# Editing an antibody against a Vibrio integrase

Our target came from a Vibrio site-specific integrase: MTLLRQQLIDEMAVRRFSPKTHASYLRWVKELSTTYDLSPDLLTDQQISVYLRTLTTERSLSSSTCAQALNAILFFYRAVLNREF

Our starting binder was this antibody Fv: VH: QVQLQQSGTELMRPGASVKISCKAFGYDFTFKSMNWMKQRPGQGLDWIGYILTLGGLSTNNRKFKGKATLTVDRSSSTAYMELSSLTSEDSAVYYCARIDIDKNAFAYWGQGTLVTVSA VL: DIVLTQSPTYLAVSLGQRATISCRASESVTRYGSDQLHWYQQKPGQPPKLLIYRASNLASGIPARFSGSGSRTDFTLTINPVETDDVATYYCQQYVDGTSTFGSGTKLEIK

Backbone model:
Amino acid sequence: MTLLRQQLIDEMAVRRFSPKTHASYLRWVKELSTTYDLSPDLLTDQQISVYLRTLTTERSLSSSTCAQALNAILFFYRAVLNREF
Amino acid sequence: QVQLQQSGTELMRPGASVKISCKAFGYDFTFKSMNWMKQRPGQGLDWIGYILTLGGLSTNNRKFKGKATLTVDRSSSTAYMELSSLTSEDSAVYYCARIDIDKNAFAYWGQGTLVTVSA
Amino acid sequence: DIVLTQSPTYLAVSLGQRATISCRASESVTRYGSDQLHWYQQKPGQPPKLLIYRASNLASGIPARFSGSGSRTDFTLTINPVETDDVATYYCQQYVDGTSTFGSGTKLEIK
């Protein structure tokens, strides 16, 4: 987790993301990981999809908040793990 | 610090169901998963599956579909596993375990619950 | 499912000598530069105890005479020197691709 967290920070810094975006993306990736007690590189596409669905079905988050979560997670997997889903 | 305390030995008859518990201490149970393992006498370990405390969603090893049902009670920090339609093949020690997220390994284990199924 | 094959099934070693236990995975357990292969010790009547995580990292409180090596599909647990407290069964384990599996186990005894 610590190594992947630093890689996420570095990828956001290179792209000059705002401090608010840094905090949001770190929080969403951490929450995804802690939901399964697994480092996010070990999660399957299905596990990630279940998490994203849970945000609307169990937590009733707004569409804008769910979009923030999706953007954070997509960025992490593309930029840090070089993975599409 | 992290402790998992399981319910006691179960002596069961074929065809019955049993529900064993795993109470968690020393961490925030609300946002964690719980894993379960089976170990038959003198044999190795089989991973049964996990349950997420968020939403009560579970995934079982397909080997245990229809056999094991995983649930949680967040208010009591307790995970449960129910074994249905018991046979002698279900006689085993059952463990709950939690991953240490930084190690990606089962660092915390319950003491085990012996289930014995006899005619 | 990734099958983990341990060898030998049974191992007898003299006190003070080296014990070597092998675990081979049916497919690579490497994910993003890290080998997701772990080793456990289990004594009768006790739950398994984590010894080595991610192939080569010593878990907290485990003596330095335990070490792990290997990568991708081929892994080794080494106990050197073997002491009487090491009489136990040893399991490798992986947790990648949404499912976990354990090796069949290696029982270590003292000659």

Let's begin with the site, which centred on a target helix ending at Y36 and the following loop, with D37, L38 and S39. VH gathered around this corner, while VL met target L38, D41, L42 and L81. I'll mark binder residues VH or VL, numbering sequentially along each chain rather than by an antibody scheme. Nothing here was measured: all structures and outcomes were computational predictions.

## VH L52M

The first candidate carried VH L52M, in CDR-H2, and predicted affinity fell sharply. Leucine had rested against target T35 and Y36; with methionine, no reliable binding pose emerged. Perhaps the branched shape fitted better than a longer, flexible chain. The starting design stayed.

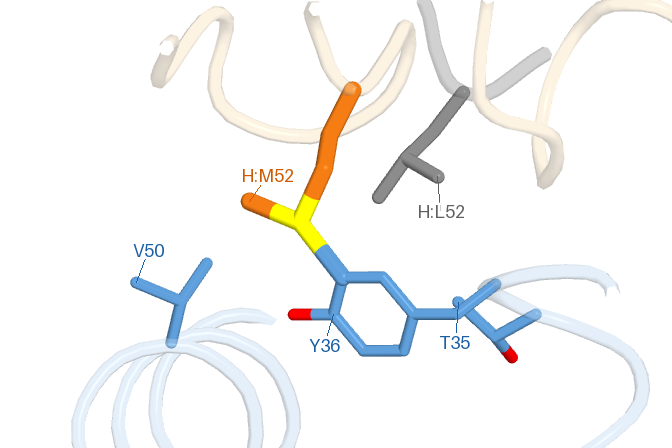
VH L52M beside target T35, Y36 and V50, with the old side chain gray, the new one orange and target residues blue. These views use one predicted model apiece and draw its polar contacts as dashes; only those that persist from model to model count as bonds in the text.

## VH S33R

Next, VH S33R in CDR-H1 scored far below the start. Serine had hydrogen-bonded to target D37 and the backbone of Y36. You might expect arginine to welcome a nearby aspartate, but the complex could not be modelled with confidence. I suspect there was too little room.

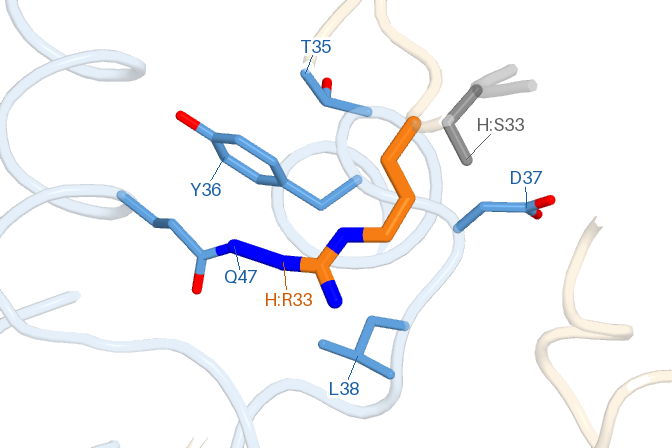
VH S33R with target T35, Y36, D37, L38 and Q47.

## VH I101E

With VH I101E, in CDR-H3, predicted affinity rose, and the edit was carried forward. Isoleucine had lain against target S33, T34, D37 and L38. Glutamate formed a salt bridge to target K30 and a hydrogen bond to T34, despite approaching the negative D37.

Nearby, target D37 gained a salt bridge to VH K32 and lost its hydrogen bonds to VH S33. Isoleucine may have suited this largely polar patch poorly, though we can't separate its removal from the new bonds.

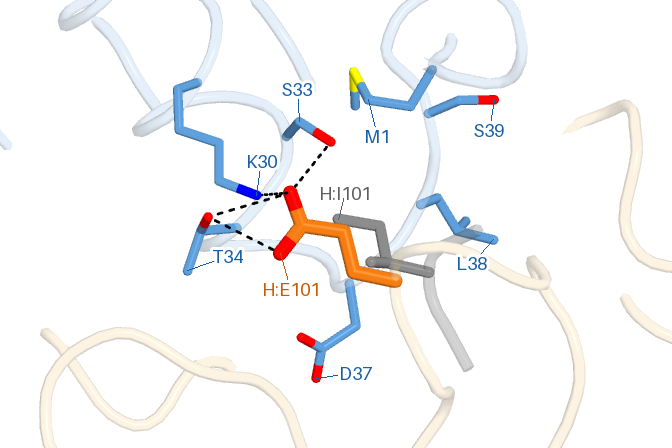
VH I101E among target residues including K30, S33, T34 and D37.

## VL Y32D

VL Y32D, in CDR-L1, came out far behind the best design so far in the prediction. Tyrosine had leaned on target D41 and L81 and hydrogen-bonded to the L81 backbone. Aspartate bonded instead to target S63 in an altered pose, and VH S33 lost its bond to target Y36. Lost packing and repulsion from target D41 were plausible causes.

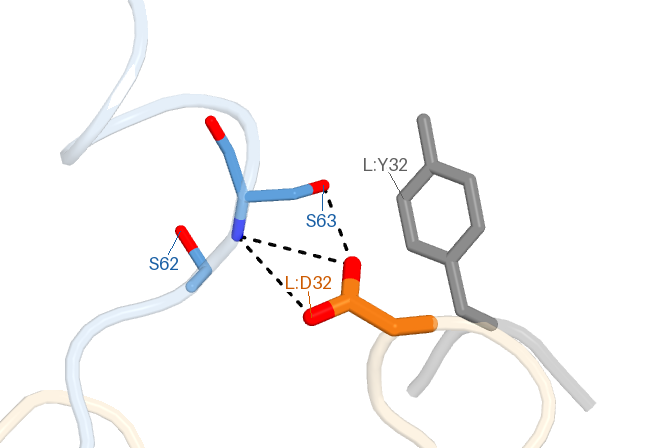
VL Y32D near target S62 and S63, with the old binder overlaid on the new pose.

## VL Y32R

At the same position, VL Y32R scored about level with the best design so far and wasn't kept. Arginine preserved the packing against target D41 and L81, exchanging the backbone hydrogen bond for one to target Q7. Apparently a long, positive side chain could stand in for the ring.

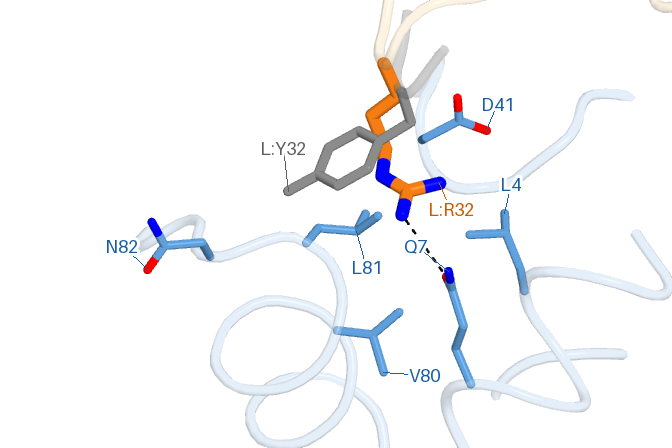
VL Y32R and nearby target residues, including Q7, D41 and L81.

## VH K32R

Back in CDR-H1, VH K32R came out ahead in the prediction and joined VH I101E. Like lysine, arginine touched target T34 and formed a salt bridge with D37. The difference appeared next door, where VH S33 regained its hydrogen bonds to target D37 and packed against Y36. Arginine's broader charged group may have settled the loop differently.

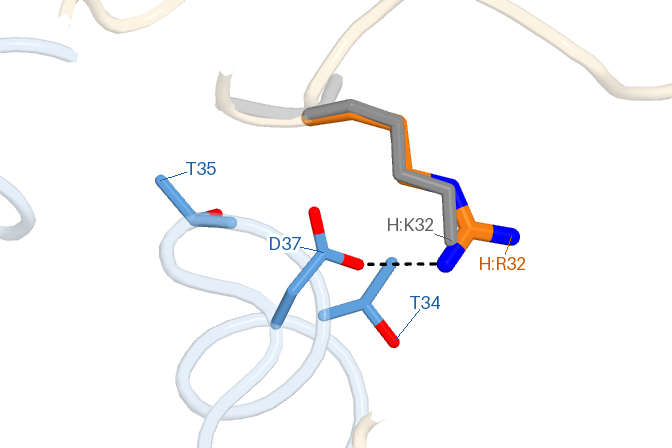
VH K32R alongside target T34, T35 and D37.

## VH S33V

Then came VH S33V, which scored above the best design so far and was kept too. Valine still touched target Y36, but serine's hydrogen bonds gave way to a backbone-to-backbone bond with target T35. VH E101 also gained a bond to the backbone of target T34.

Notice the price: VH R32 lost its salt bridge, and VH L52 lost contact with target T35 and Y36. My reading is that a compact, nonpolar side chain suited a space where arginine had been too large.

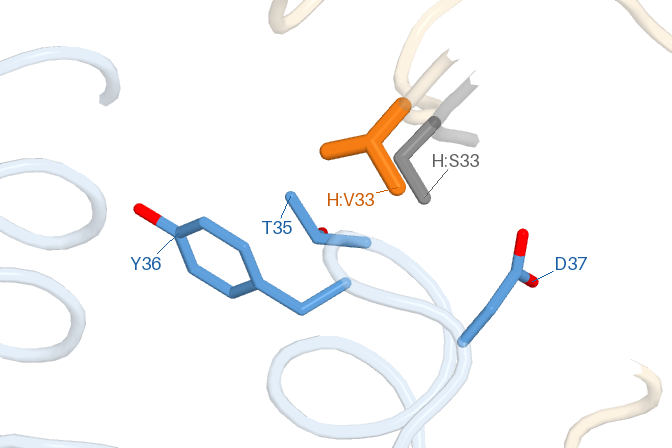
VH S33V next to target T35, Y36 and D37.

## VL Y95E

Predicted affinity fell steeply with VL Y95E, in CDR-L3. Tyrosine had covered target L38, and the glutamate candidate yielded no trustworthy pose. Replacing an aromatic ring with a charge beside leucine probably removed useful hydrophobic packing.

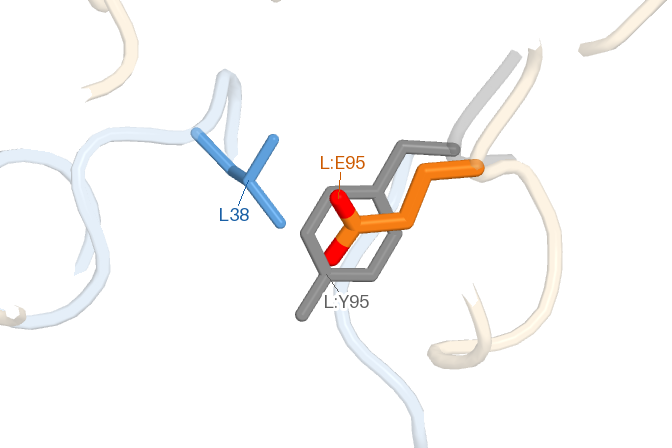
VL Y95E beside target L38.

## VH L54I

VH L54I, in CDR-H2, left predicted affinity essentially unchanged. Leucine had touched target T54, E58 and R59, whereas isoleucine reached only E58 and R59. The T54 contact therefore seemed dispensable, but with nothing gained, leucine stayed.

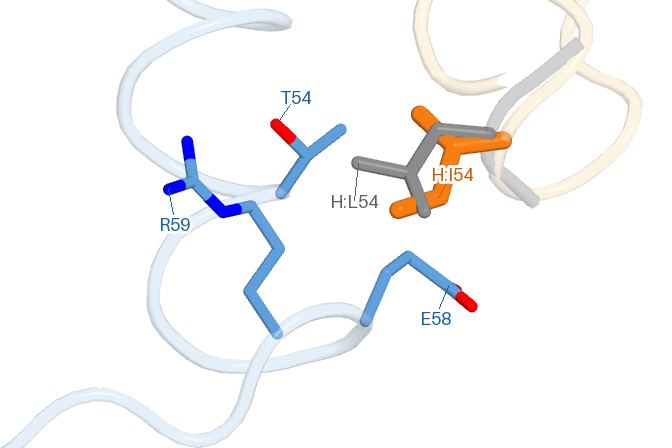
VH L54I with target T54, E58 and R59.

## VL G33S

The candidate with VL G33S, in CDR-L1, roughly tied in the prediction and was set aside. Glycine had made no consistent target contact; serine hydrogen-bonded to target D41 through both backbone and side chain. Those bonds may merely have repaid the cost of displacing water.

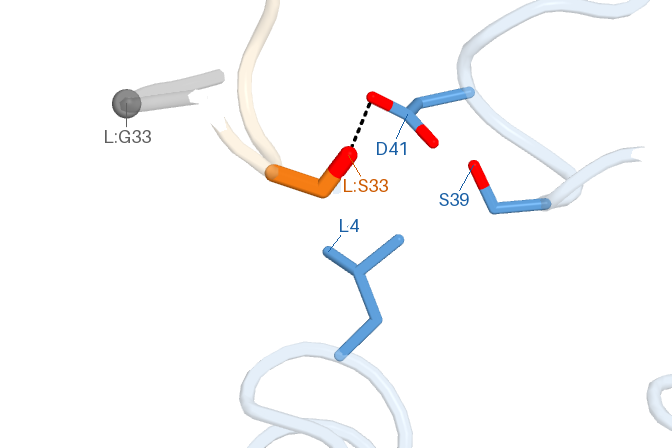
VL G33S near target L4, S39 and D41, with the old binder overlaid on the new pose.

## VH Y50R

VH Y50R, in CDR-H2, scored far below the best design so far. Tyrosine had done two jobs, packing against target Y36 and hydrogen-bonding to Q47. With arginine, the binder's placement became uncertain. A flexible, charged chain presumably couldn't reproduce the geometry of that ring and hydroxyl.

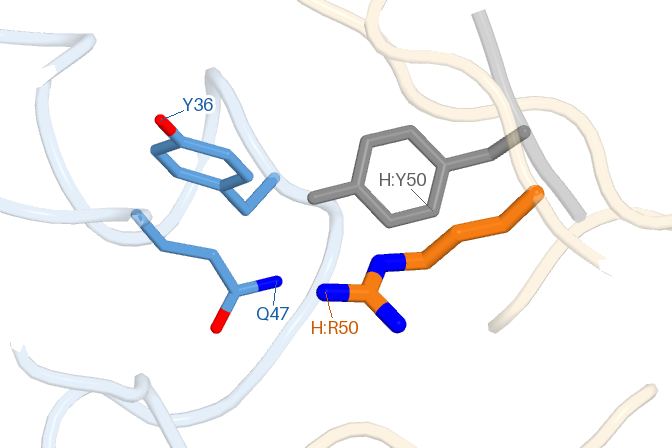
VH Y50R beside target Y36 and Q47.

## VH E101P

Returning to CDR-H3, VH E101P made little difference to predicted affinity, so glutamate remained. Proline touched only target D37, giving up the K30 salt bridge and the hydrogen bonds to S33 and T34. The contacts didn't readily explain the tie. Relief of repulsion from target D37, or a stiffer loop, might have compensated.

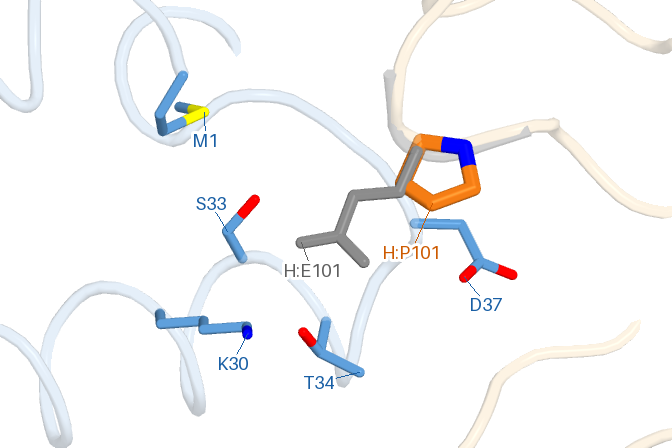
VH E101P among target M1, K30, S33, T34 and D37.

## VH L57E

Predicted affinity held steady with VH L57E, in CDR-H2, and the edit wasn't adopted. Leucine had only grazed target V50 and T54. Glutamate packed against V50 and formed a salt bridge with target R53. Charged groups pay to shed water, which may have cancelled the benefit.

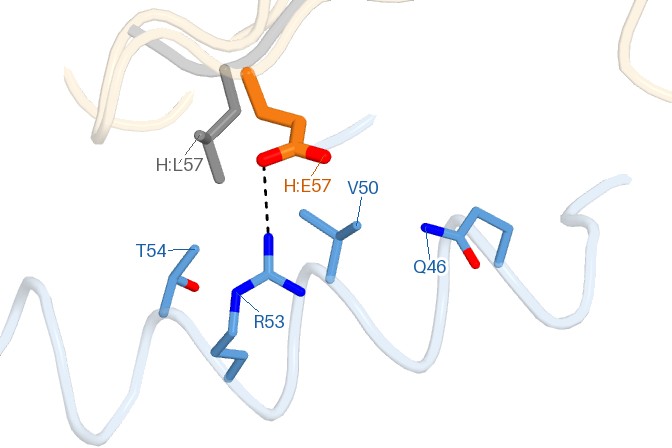
VH L57E with target Q46, V50, R53 and T54.

## VL Y32F

VL Y32F scored on a par with the best design so far, leaving tyrosine in place. Phenylalanine lacked the hydroxyl and lost the bond to the backbone of target L81, yet still lay against D41 and L81. Together with arginine and aspartate, it suggested that packing mattered here more than that bond.

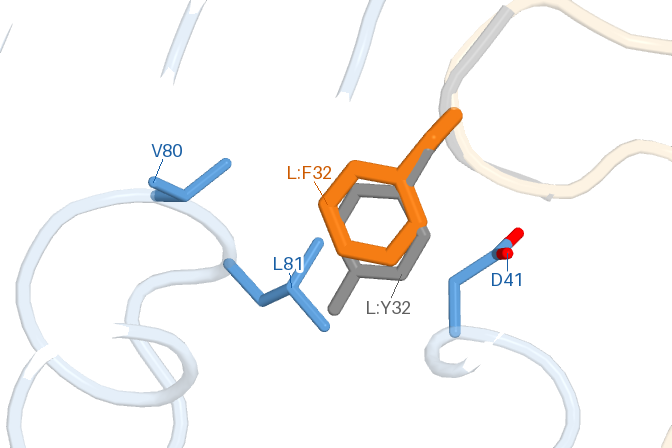
VL Y32F alongside target D41, V80 and L81.

## VH N104E

VH N104E, in CDR-H3, came out behind in the prediction. Asparagine had nestled against target L38 and L42 and hydrogen-bonded to both the backbone and side chain of S39. Glutamate kept only the backbone bond.

Although VH Y50 gained packing against target Q47, VH R32, R98 and E101 lost contacts with target T34, D37 and S33, respectively. The longer, charged side chain seemed to disturb the wider fit.

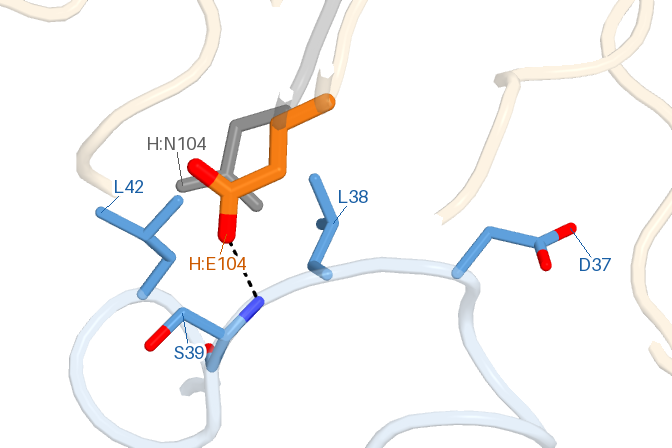
VH N104E beside target D37, L38, S39 and L42.

## VH K32R/S33V/I101E

So where did we end up? The best design overall carried VH K32R/S33V/I101E and scored far above the start, with a confidently predicted interface.

Here is its sequence: VH: QVQLQQSGTELMRPGASVKISCKAFGYDFTFRVMNWMKQRPGQGLDWIGYILTLGGLSTNNRKFKGKATLTVDRSSSTAYMELSSLTSEDSAVYYCARIDEDKNAFAYWGQGTLVTVSA VL: DIVLTQSPTYLAVSLGQRATISCRASESVTRYGSDQLHWYQQKPGQPPKLLIYRASNLASGIPARFSGSGSRTDFTLTINPVETDDVATYYCQQYVDGTSTFGSGTKLEIK

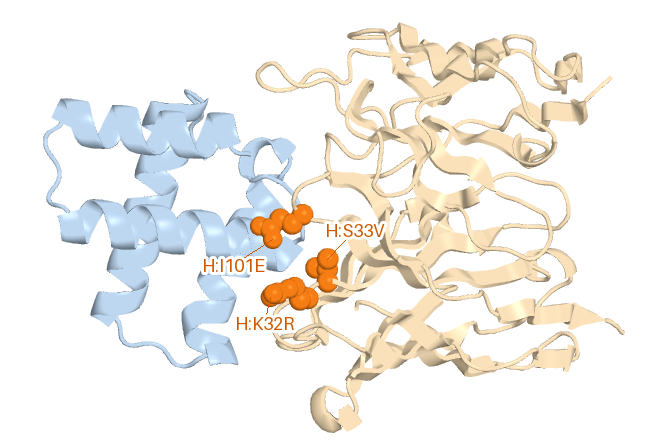
The whole final complex, with the target pale blue, the binder pale orange and the VH K32R/S33V/I101E side chains as orange spheres.

What did this target want from a binder? Around target T35 and Y36, the predictions favored compact valine at VH 33, tyrosine at VH 50, and arginine over lysine at VH 32. Along the target's loop, they favored tyrosine at VL 95 against L38 and neutral asparagine at VH 104 against S39. VH R98 and I99 also held target D37, but were never varied.

Elsewhere there was more freedom. At VH 101, glutamate beat isoleucine, and proline did about as well as glutamate. At VL 32, tyrosine, phenylalanine or arginine could cover target D41 and L81. Extra polar bonds from VL 33 or VH 57 brought no clear predicted gain.

Finally, the predictions argued against arginine at VH 33 or 50, methionine at VH 52, and the acidic replacements at VL 32, VL 95 and VH 104. They favored preserving the close fit around the target's helix end and loop over simply adding bonds.